An arginine on one of the target's helices reaches out to the binder's CDR3, with loops nearby offering leucine, alanine and proline side chains. The target is an arginine repressor from Acidobacteriota, possibly just one domain of it, and the binder is a nanobody.

Target sequence: MNLDEAILSHLSRRPITEQADLLALLKTEGYDLTLSTLSRHFKKLNVRKEDGRYQRMRPAAVPTHPFTLQKVPPILIVVKTTPGFAQPMALALDQAALPSLAGTIAGDDTIFLAPREAALLDRLEQEVRGRLAMGL

Starting nanobody: QVQLQESGGGLVQAGGSLRLSCAASGSTLSKYDTTWYRQAPGKQREWVATMNPKGITSYASSVEGRFTLSRDNAKNTVYLQMNSLKPEDTAVYYCNLFIESKDYWGQGTQVTVSS

Predicted starting complex, target first:
Amino acid sequence: MNLDEAILSHLSRRPITEQADLLALLKTEGYDLTLSTLSRHFKKLNVRKEDGRYQRMRPAAVPTHPFTLQKVPPILIVVKTTPGFAQPMALALDQAALPSLAGTIAGDDTIFLAPREAALLDRLEQEVRGRLAMGL
Amino acid sequence: QVQLQESGGGLVQAGGSLRLSCAASGSTLSKYDTTWYRQAPGKQREWVATMNPKGITSYASSVEGRFTLSRDNAKNTVYLQMNSLKPEDTAVYYCNLFIESKDYWGQGTQVTVSS
């Protein structure tokens, strides 16, 4: 079992509230590392302290608000949503690391999204719908 | 010639698990985005998950927390571990590589989740 797998295995089995405690567990299993090395692995694995324990963070969930989505070929998707919520929704979409997304611009109730290239417009639509579906 | 071969599909009870594999030849998986899509009968193809060359993963909200991508560079293979399967996950699952603005697809593997 490599170090990253061992880290994630311990984090999944019980709440770990201190890095030093995880380090001690890893050392009893024969891993030789420092606290600074463990901290760098946490950064690589996107592990942060949340709800009082260390856990691997997935990209932030998209806020749950109604939306409509319209493709405007060749390179634009327009999402409309509840006034005041376009910016946090766009941030969440940017943080989801959607593979076809180049970027977003958000106003109050409207998000413009651009694909990395025109050939990806339909893919970007599928990714955005896939990300927002459970949030409505 | 780029070729993708999916495997690991089958029939499973709700709550069960399957691991799908996508093995590539003619190109190196780790250089490109590798994506799983699925298509249920009578529905449009939907995005499931993508791993980029840096190993960063992204998932559709309907599968996040239940499905996990991984990659074995030595075997030139990407895996989709599917846990806590639901009848709604029933579909043909397709592996895709995006190379120089062009899509390459496998033949698909059927996943059927019975209630």

Residues are numbered sequentially along each chain, not by an antibody scheme. The structures are predictions, and every verdict on binding is computed from their interfaces, not measured.

The arginine is Arg123, which starts out held by the binder's Asn96 and Asp103. Further along the helix, the target's Gln126, Glu127, Gly130 and Arg131 lie against the nanobody's framework. Each step alters the working design, the best one so far.

## Step 1: D33S and S101K

The binder's Asp33, in CDR1, forms a salt bridge with the target's Arg116, and Ser101, in CDR3, hydrogen-bonds to the target's Glu117. For the D33S/S101K variant, the interface is predicted to be far worse. No reliable placement emerges, so there are no new contacts to inspect. Lysine might have paired with Glu117, but serine gives up a salt bridge, and either change could be responsible.

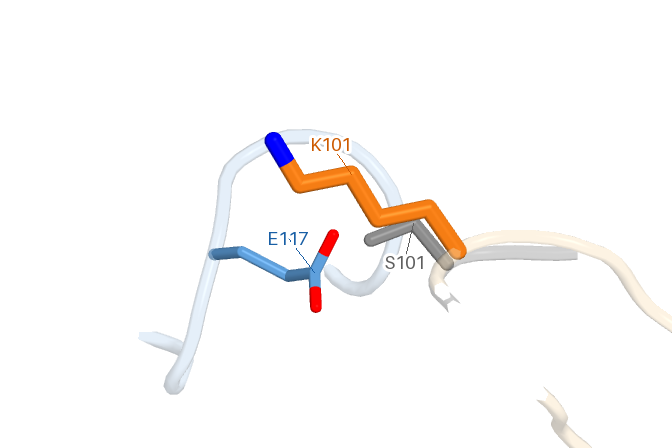
S101K laid onto the earlier pose by the target's Glu117, with the old side chain gray, the new one orange and target residues blue. In every panel, a dashed line is a polar contact in that particular model; the text counts only contacts that most of the models share.

## Step 2: D33G and S58F

D33G removes the side chain that pairs with the target's Arg116, while S58F replaces a CDR2 serine hydrogen-bonded to the backbone of the target's Ala96. Predicted binding deteriorates sharply, and the binder's position becomes uncertain. Neither new residue can make the old polar contact, so both are suspects.

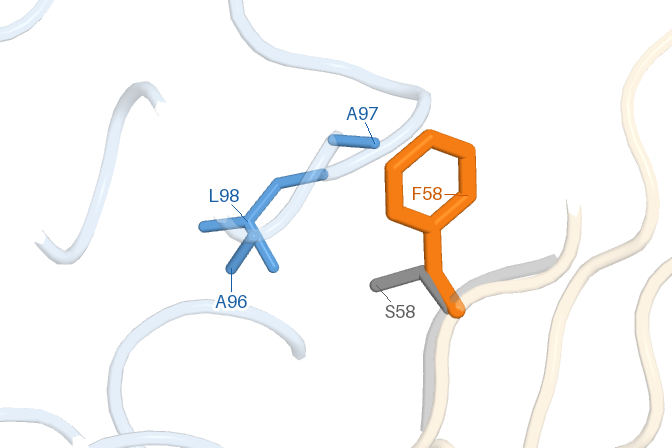
S58F laid onto the earlier pose, with the target's Ala96, Ala97 and Leu98.

## Step 3: S101G and D103H

Both changes fall in CDR3, where Ser101 bonds to the target's Glu117 and Asp103 forms a salt bridge with Arg123. After S101G and D103H, the expected affinity is much lower, with no trustworthy complex. Histidine lacks the negative charge, and glycine may loosen the loop as well as losing the hydroxyl.

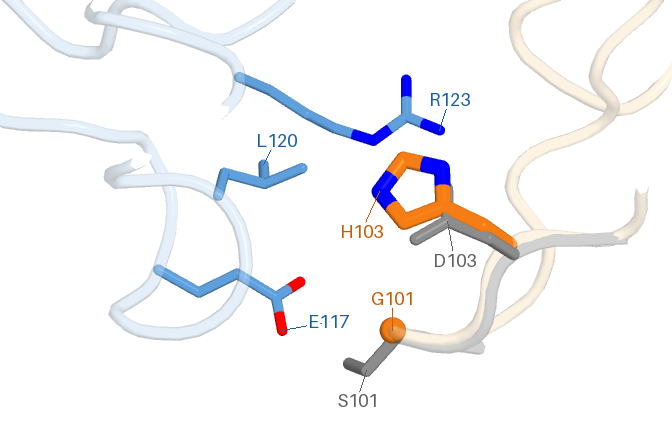
S101G and D103H on the earlier pose, beside the target's Glu117, Leu120 and Arg123.

## Step 4: S58F and D103Y

Aromatic rings replace the binder's Ser58, partner of the target's Ala96 backbone, and Asp103, partner of Arg123. Upon S58F and D103Y, the complex is predicted to form far less readily. The model settles on no arrangement, plausibly because polar anchors in separate parts of the interface go at once.

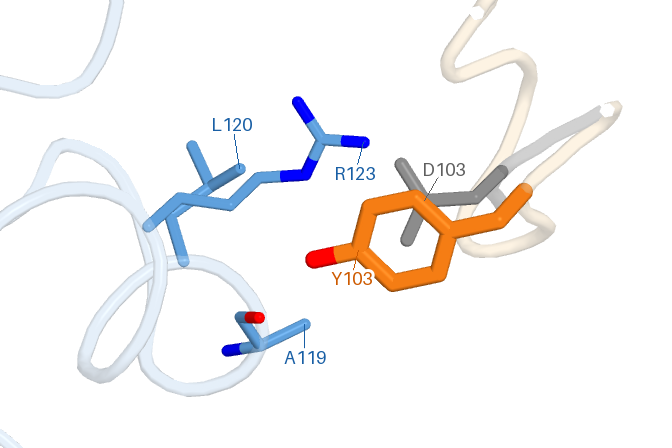
D103Y on the earlier pose, near the target's Ala119, Leu120 and Arg123.

## Step 5: T57N and D103N

Thr57, in CDR2, has no consistent contact with the target, while Asp103 holds the target's Arg123. The T57N/D103N variant is modelled as binding much worse and cannot be placed reliably. Asparagine keeps aspartate's shape without its charge, which hints that the charge matters, although T57N may contribute.

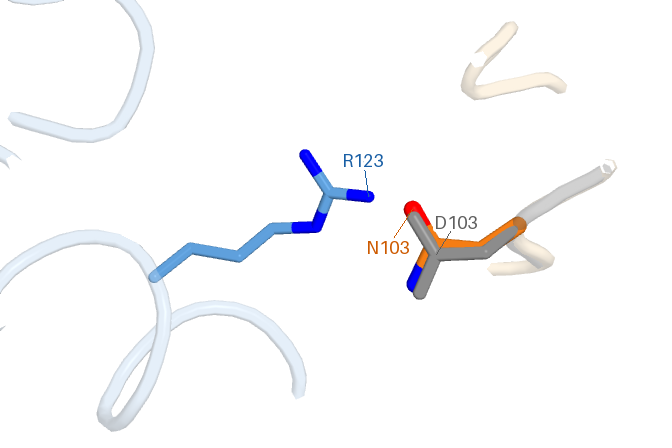
D103N on the earlier pose, facing the target's Arg123.

## Step 6: N96L and F98W

In CDR3, Asn96 hydrogen-bonds to the target's Arg123, and Phe98 rests against the target's Leu120. After N96L and F98W, computed binding deteriorates greatly, leaving the docking unresolved. Leucine cannot accept the arginine's hydrogen bond, and tryptophan may be too large. The starting sequence remains the working design.

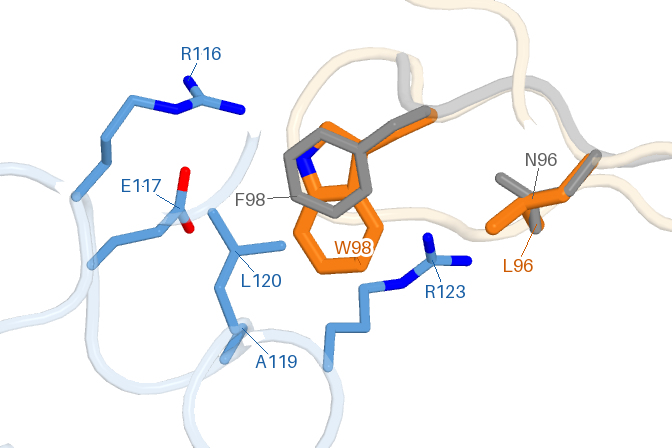
F98W and N96L on the earlier pose, with the target's Arg116, Glu117, Ala119, Leu120 and Arg123.

## Step 7: F98L

F98L alone trades the ring lying on the target's Leu120 for a smaller, branched side chain. The predicted affinity is higher. The binder shifts, its Leu98 settles against the target's Arg123, and its Ser61 gains a hydrogen bond to the backbone of the target's Ala133. Less bulk probably lets the surfaces seat better, with leucine suiting the arginine's aliphatic stem. F98L joins the working design.

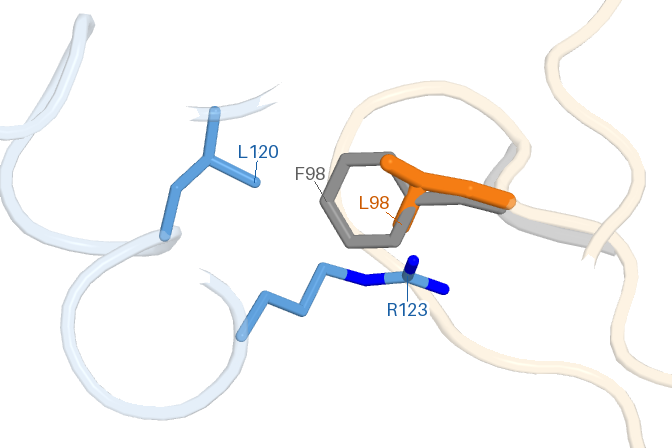
F98L, with the old binder laid onto the new pose, beside the target's Leu120 and Arg123.

## Step 8: S101A and D103S

The binder's Ser101 now only grazes the target's Glu117 and Ala119, while Asp103 still pairs with Arg123. Upon S101A and D103S, the modelled complex forms much less readily and has no dependable geometry. With little to lose at position 101, the missing salt bridge is the likelier cause.

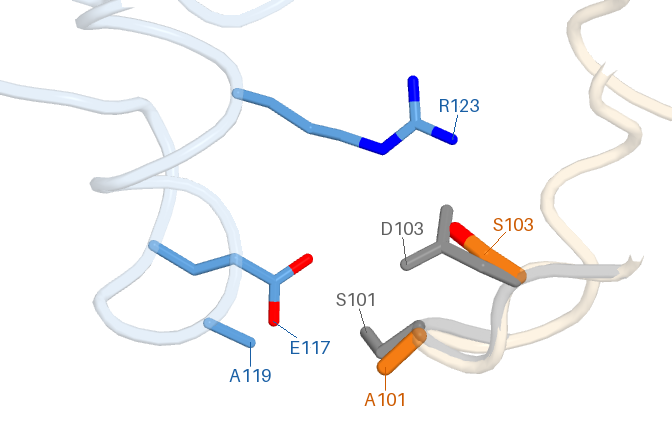
S101A and D103S on the earlier pose, with the target's Glu117, Ala119 and Arg123.

## Step 9: S101Y and D103N

S101Y puts a large ring where serine brushes the target's Glu117 and Ala119, and D103N neutralizes the partner of Arg123. This variant is predicted to bind far worse, again without a credible placement. Tyrosine may crowd the site, but the lost charge is the thread shared with step 5.

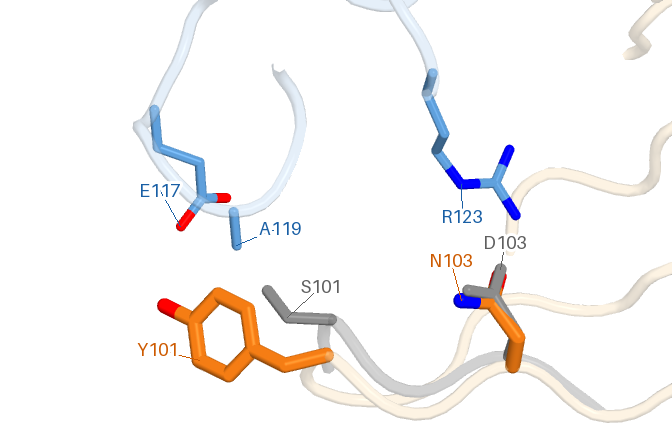
S101Y and D103N on the earlier pose, near the target's Glu117, Ala119 and Arg123.

## Step 10: E100K and D103E

E100K reverses the charge of a CDR3 residue with no lasting target contact, and D103E lengthens the acid paired with the target's Arg123. Predicted binding improves. The binder's Glu103 keeps the salt bridge, Lys100 still finds no regular partner, and Ser61 loses its bond to the target's Ala133. Longer reach or altered overall charge might help, but the contacts do not explain the gain. Both changes are carried forward.

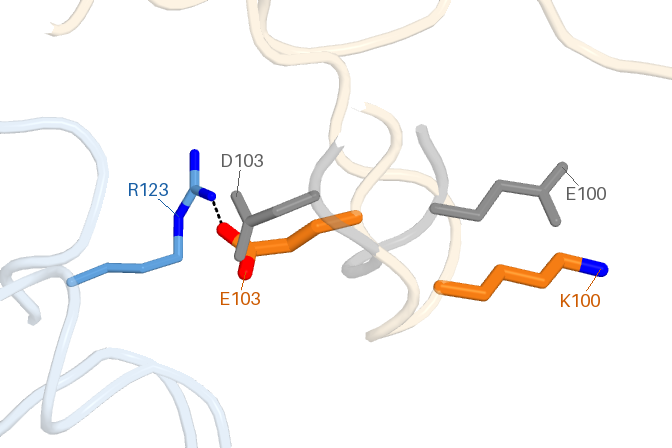
D103E and E100K, with the target's Arg123.

## Step 11: S58L

S58L alone replaces the binder's hydroxyl that bonds to the backbone of the target's Ala96. The computed affinity is far lower, and no convincing complex appears. Despite the nonpolar target residues nearby, this spot seems to need a small hydrogen-bond donor, which also fits the phenylalanine variants.

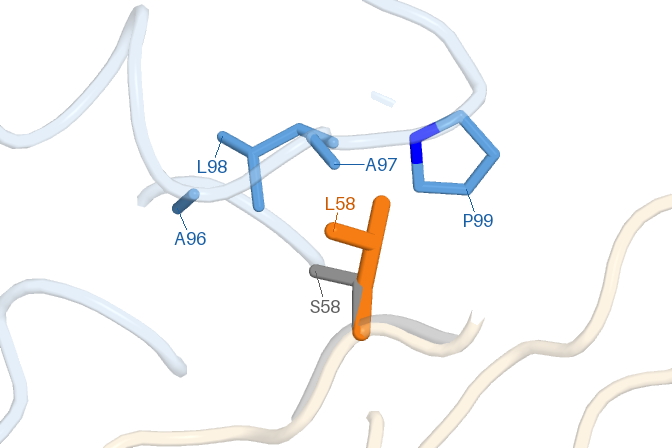
S58L on the earlier pose, against the target's Ala96, Ala97, Leu98 and Pro99.

## Step 12: E103Y

E103Y swaps the acid bridging to the target's Arg123 for an aromatic ring. The complex is expected to form far less readily, and the binder has no well-defined position. Tyrosine can stack with arginine, but that apparently cannot replace the charge here. This single change supports what the paired changes at 103 suggested.

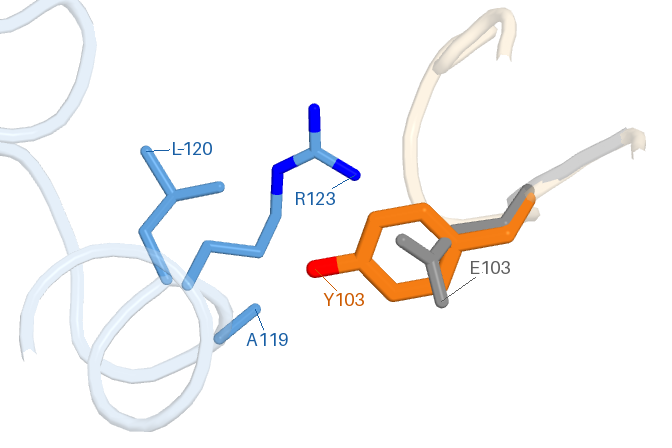
E103Y on the earlier pose, by the target's Ala119, Leu120 and Arg123.

## Step 13: T50Y and Y59L

In CDR2, Thr50 touches the target's Pro99, and Tyr59 makes a backbone hydrogen bond with the target's Arg131. For the T50Y/Y59L variant, the predicted interface is much worse, with no settled docking. A backbone bond could survive a side-chain swap, so crowding at Pro99 is plausible, though Tyr59 may also support the binder's local structure.

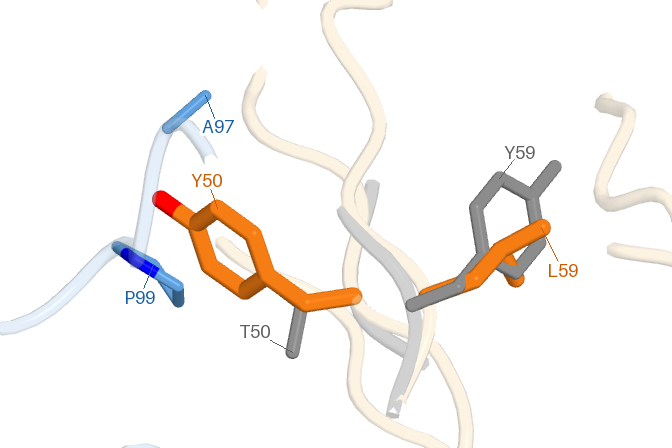
T50Y and Y59L on the earlier pose, with the target's Ala97 and Pro99.

## Step 14: I56T and N96R

Ile56, in CDR2, makes only glancing contact with the target's Ala97, while the binder's Asn96 bonds to Arg123. After I56T and N96R, modelled binding deteriorates severely and the arrangement is uncertain. A long, positive side chain beside the target's arginine is the natural suspect, though it is not tested alone.

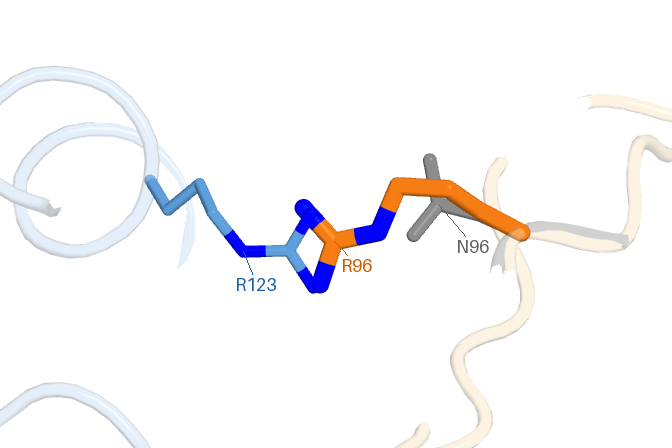
N96R on the earlier pose, next to the target's Arg123.

## Step 15: T50S and S101V

T50S trims a methyl from the residue touching the target's Pro99, and S101V makes the light contact with the target's Glu117 and Ala119 nonpolar. The predicted affinity is higher. The binder's Ser50 keeps its contact, Val101 nestles against both of its neighbors on the target, and the pose shifts.

In the framework, Tyr37 leaves the target's Gln126 to hydrogen-bond with Arg123, Trp47 reaches Gly130, and Glu64 gains a salt bridge to Arg58. The binder's Ser61 loses its packing and backbone bond with the target's Arg131. Valine probably fills its space better, but the credit cannot be divided. Both changes enter the working design.

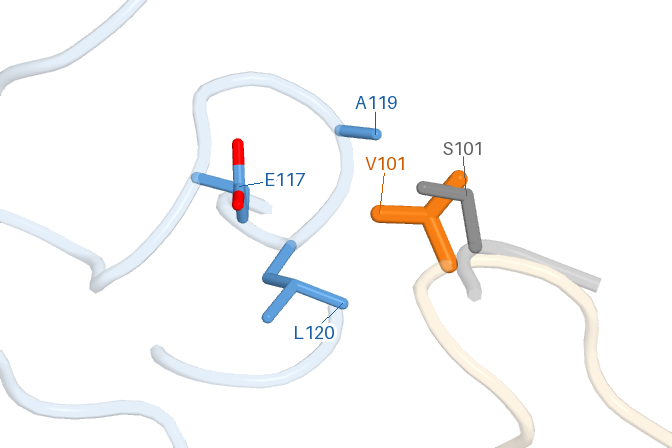
S101V, with the old binder laid onto the new pose, beside the target's Glu117, Ala119 and Leu120.

## Step 16: S58W and N96E

The binder's Ser58 bonds to the target's Ala96 backbone and touches Ala97, while Asn96 bonds to Arg123. Upon S58W and N96E, the computed complex forms much less readily and cannot be modelled with confidence. Glutamate might suit the arginine, but any benefit could be masked by tryptophan at a position where leucine alone was costly.

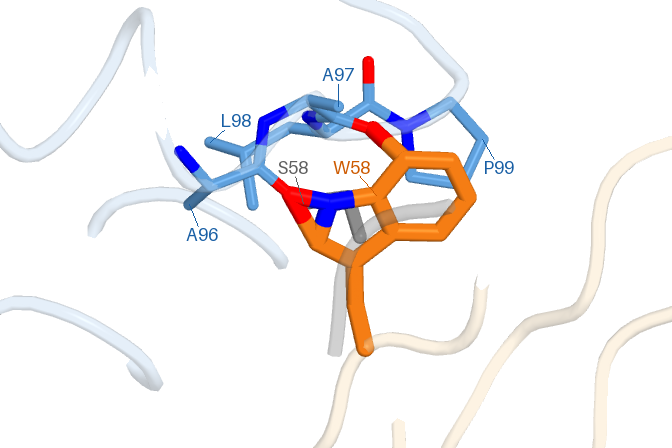
S58W, with the target's Ala96, Ala97, Leu98 and Pro99.

## Step 17: V101E

V101E puts an acid where the binder's valine lies against the target's Glu117 and Ala119. The variant is predicted to bind worse. Its Glu101 still touches Ala119 but sits close to the like charge of Glu117, so repulsion is the likely cause. The binder's Leu98 also loses contact with the target's Leu120, while Ser61 regains its bond to the Arg131 backbone. Valine stays.

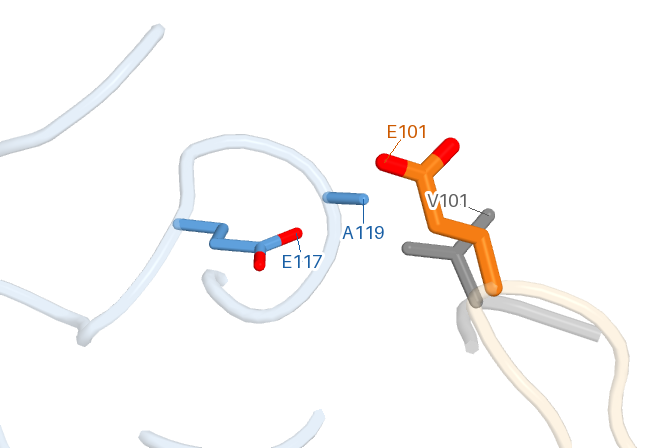
V101E, with the old binder laid onto the new pose, near the target's Glu117 and Ala119.

## Step 18: T35I

Thr35, in CDR1, hydrogen-bonds to the target's Arg123 in the working design, and T35I removes its hydroxyl. Predicted binding deteriorates greatly. The binder's Ile35 presses against Arg123, as Glu103 now does, and Glu64 loses its salt bridge to the target's Arg58. Added packing apparently cannot make up for a hydrogen bond to the arginine's charged head, and threonine is kept.

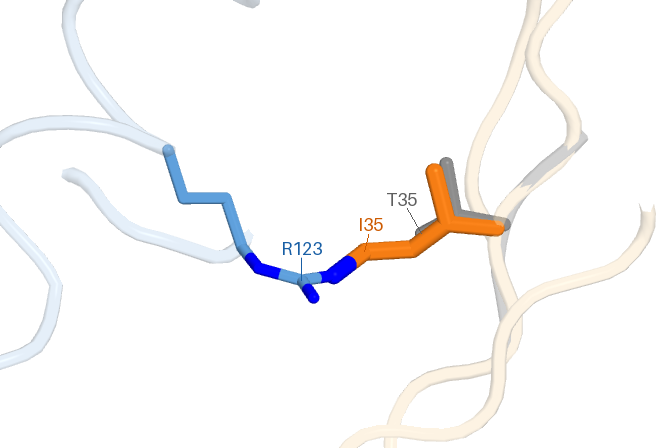
T35I, with the old binder laid onto the new pose, beside the target's Arg123.

## What the target wants

The best design is the one from step 15, carrying T50S, F98L, E100K, S101V and D103E. It is predicted to bind far better than the start, with moderate confidence in the modelled interface.

Final nanobody: QVQLQESGGGLVQAGGSLRLSCAASGSTLSKYDTTWYRQAPGKQREWVASMNPKGITSYASSVEGRFTLSRDNAKNTVYLQMNSLKPEDTAVYYCNLLIKVKEYWGQGTQVTVSS

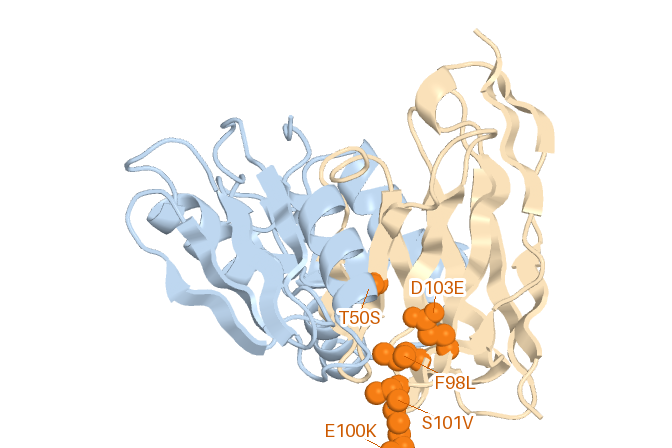
The final complex, with the target pale blue, the binder pale orange and side chains that differ from the start as orange spheres.

The predictions favor a polar cradle for the target's Arg123: an acid at binder position 103, with hydrogen bonds from Thr35, Tyr37 and Asn96. The evidence is firmest at 103 and 35, since Asn96 changes only in pairs and Tyr37 is never varied.

Around that cradle they favor modest nonpolar side chains, with Leu98 against the target's Leu120 and Arg123, and Val101 against Glu117 and Ala119. The target's Ala96 to Pro99 stretch appears to suit small residues, namely serine at binder position 58 and serine or threonine at 50. The binder's Trp47, Tyr59, Ala60, Ser61 and Glu64 complete the interface along the target's helix, with Glu64 pairing with Arg58 and Arg131, though none is tested alone.

The predictions argue against losing the negative charge at 103, replacing the hydroxyl at 35 with a hydrophobic group, adding bulk at 58, or placing an acid at 101 beside the target's Glu117.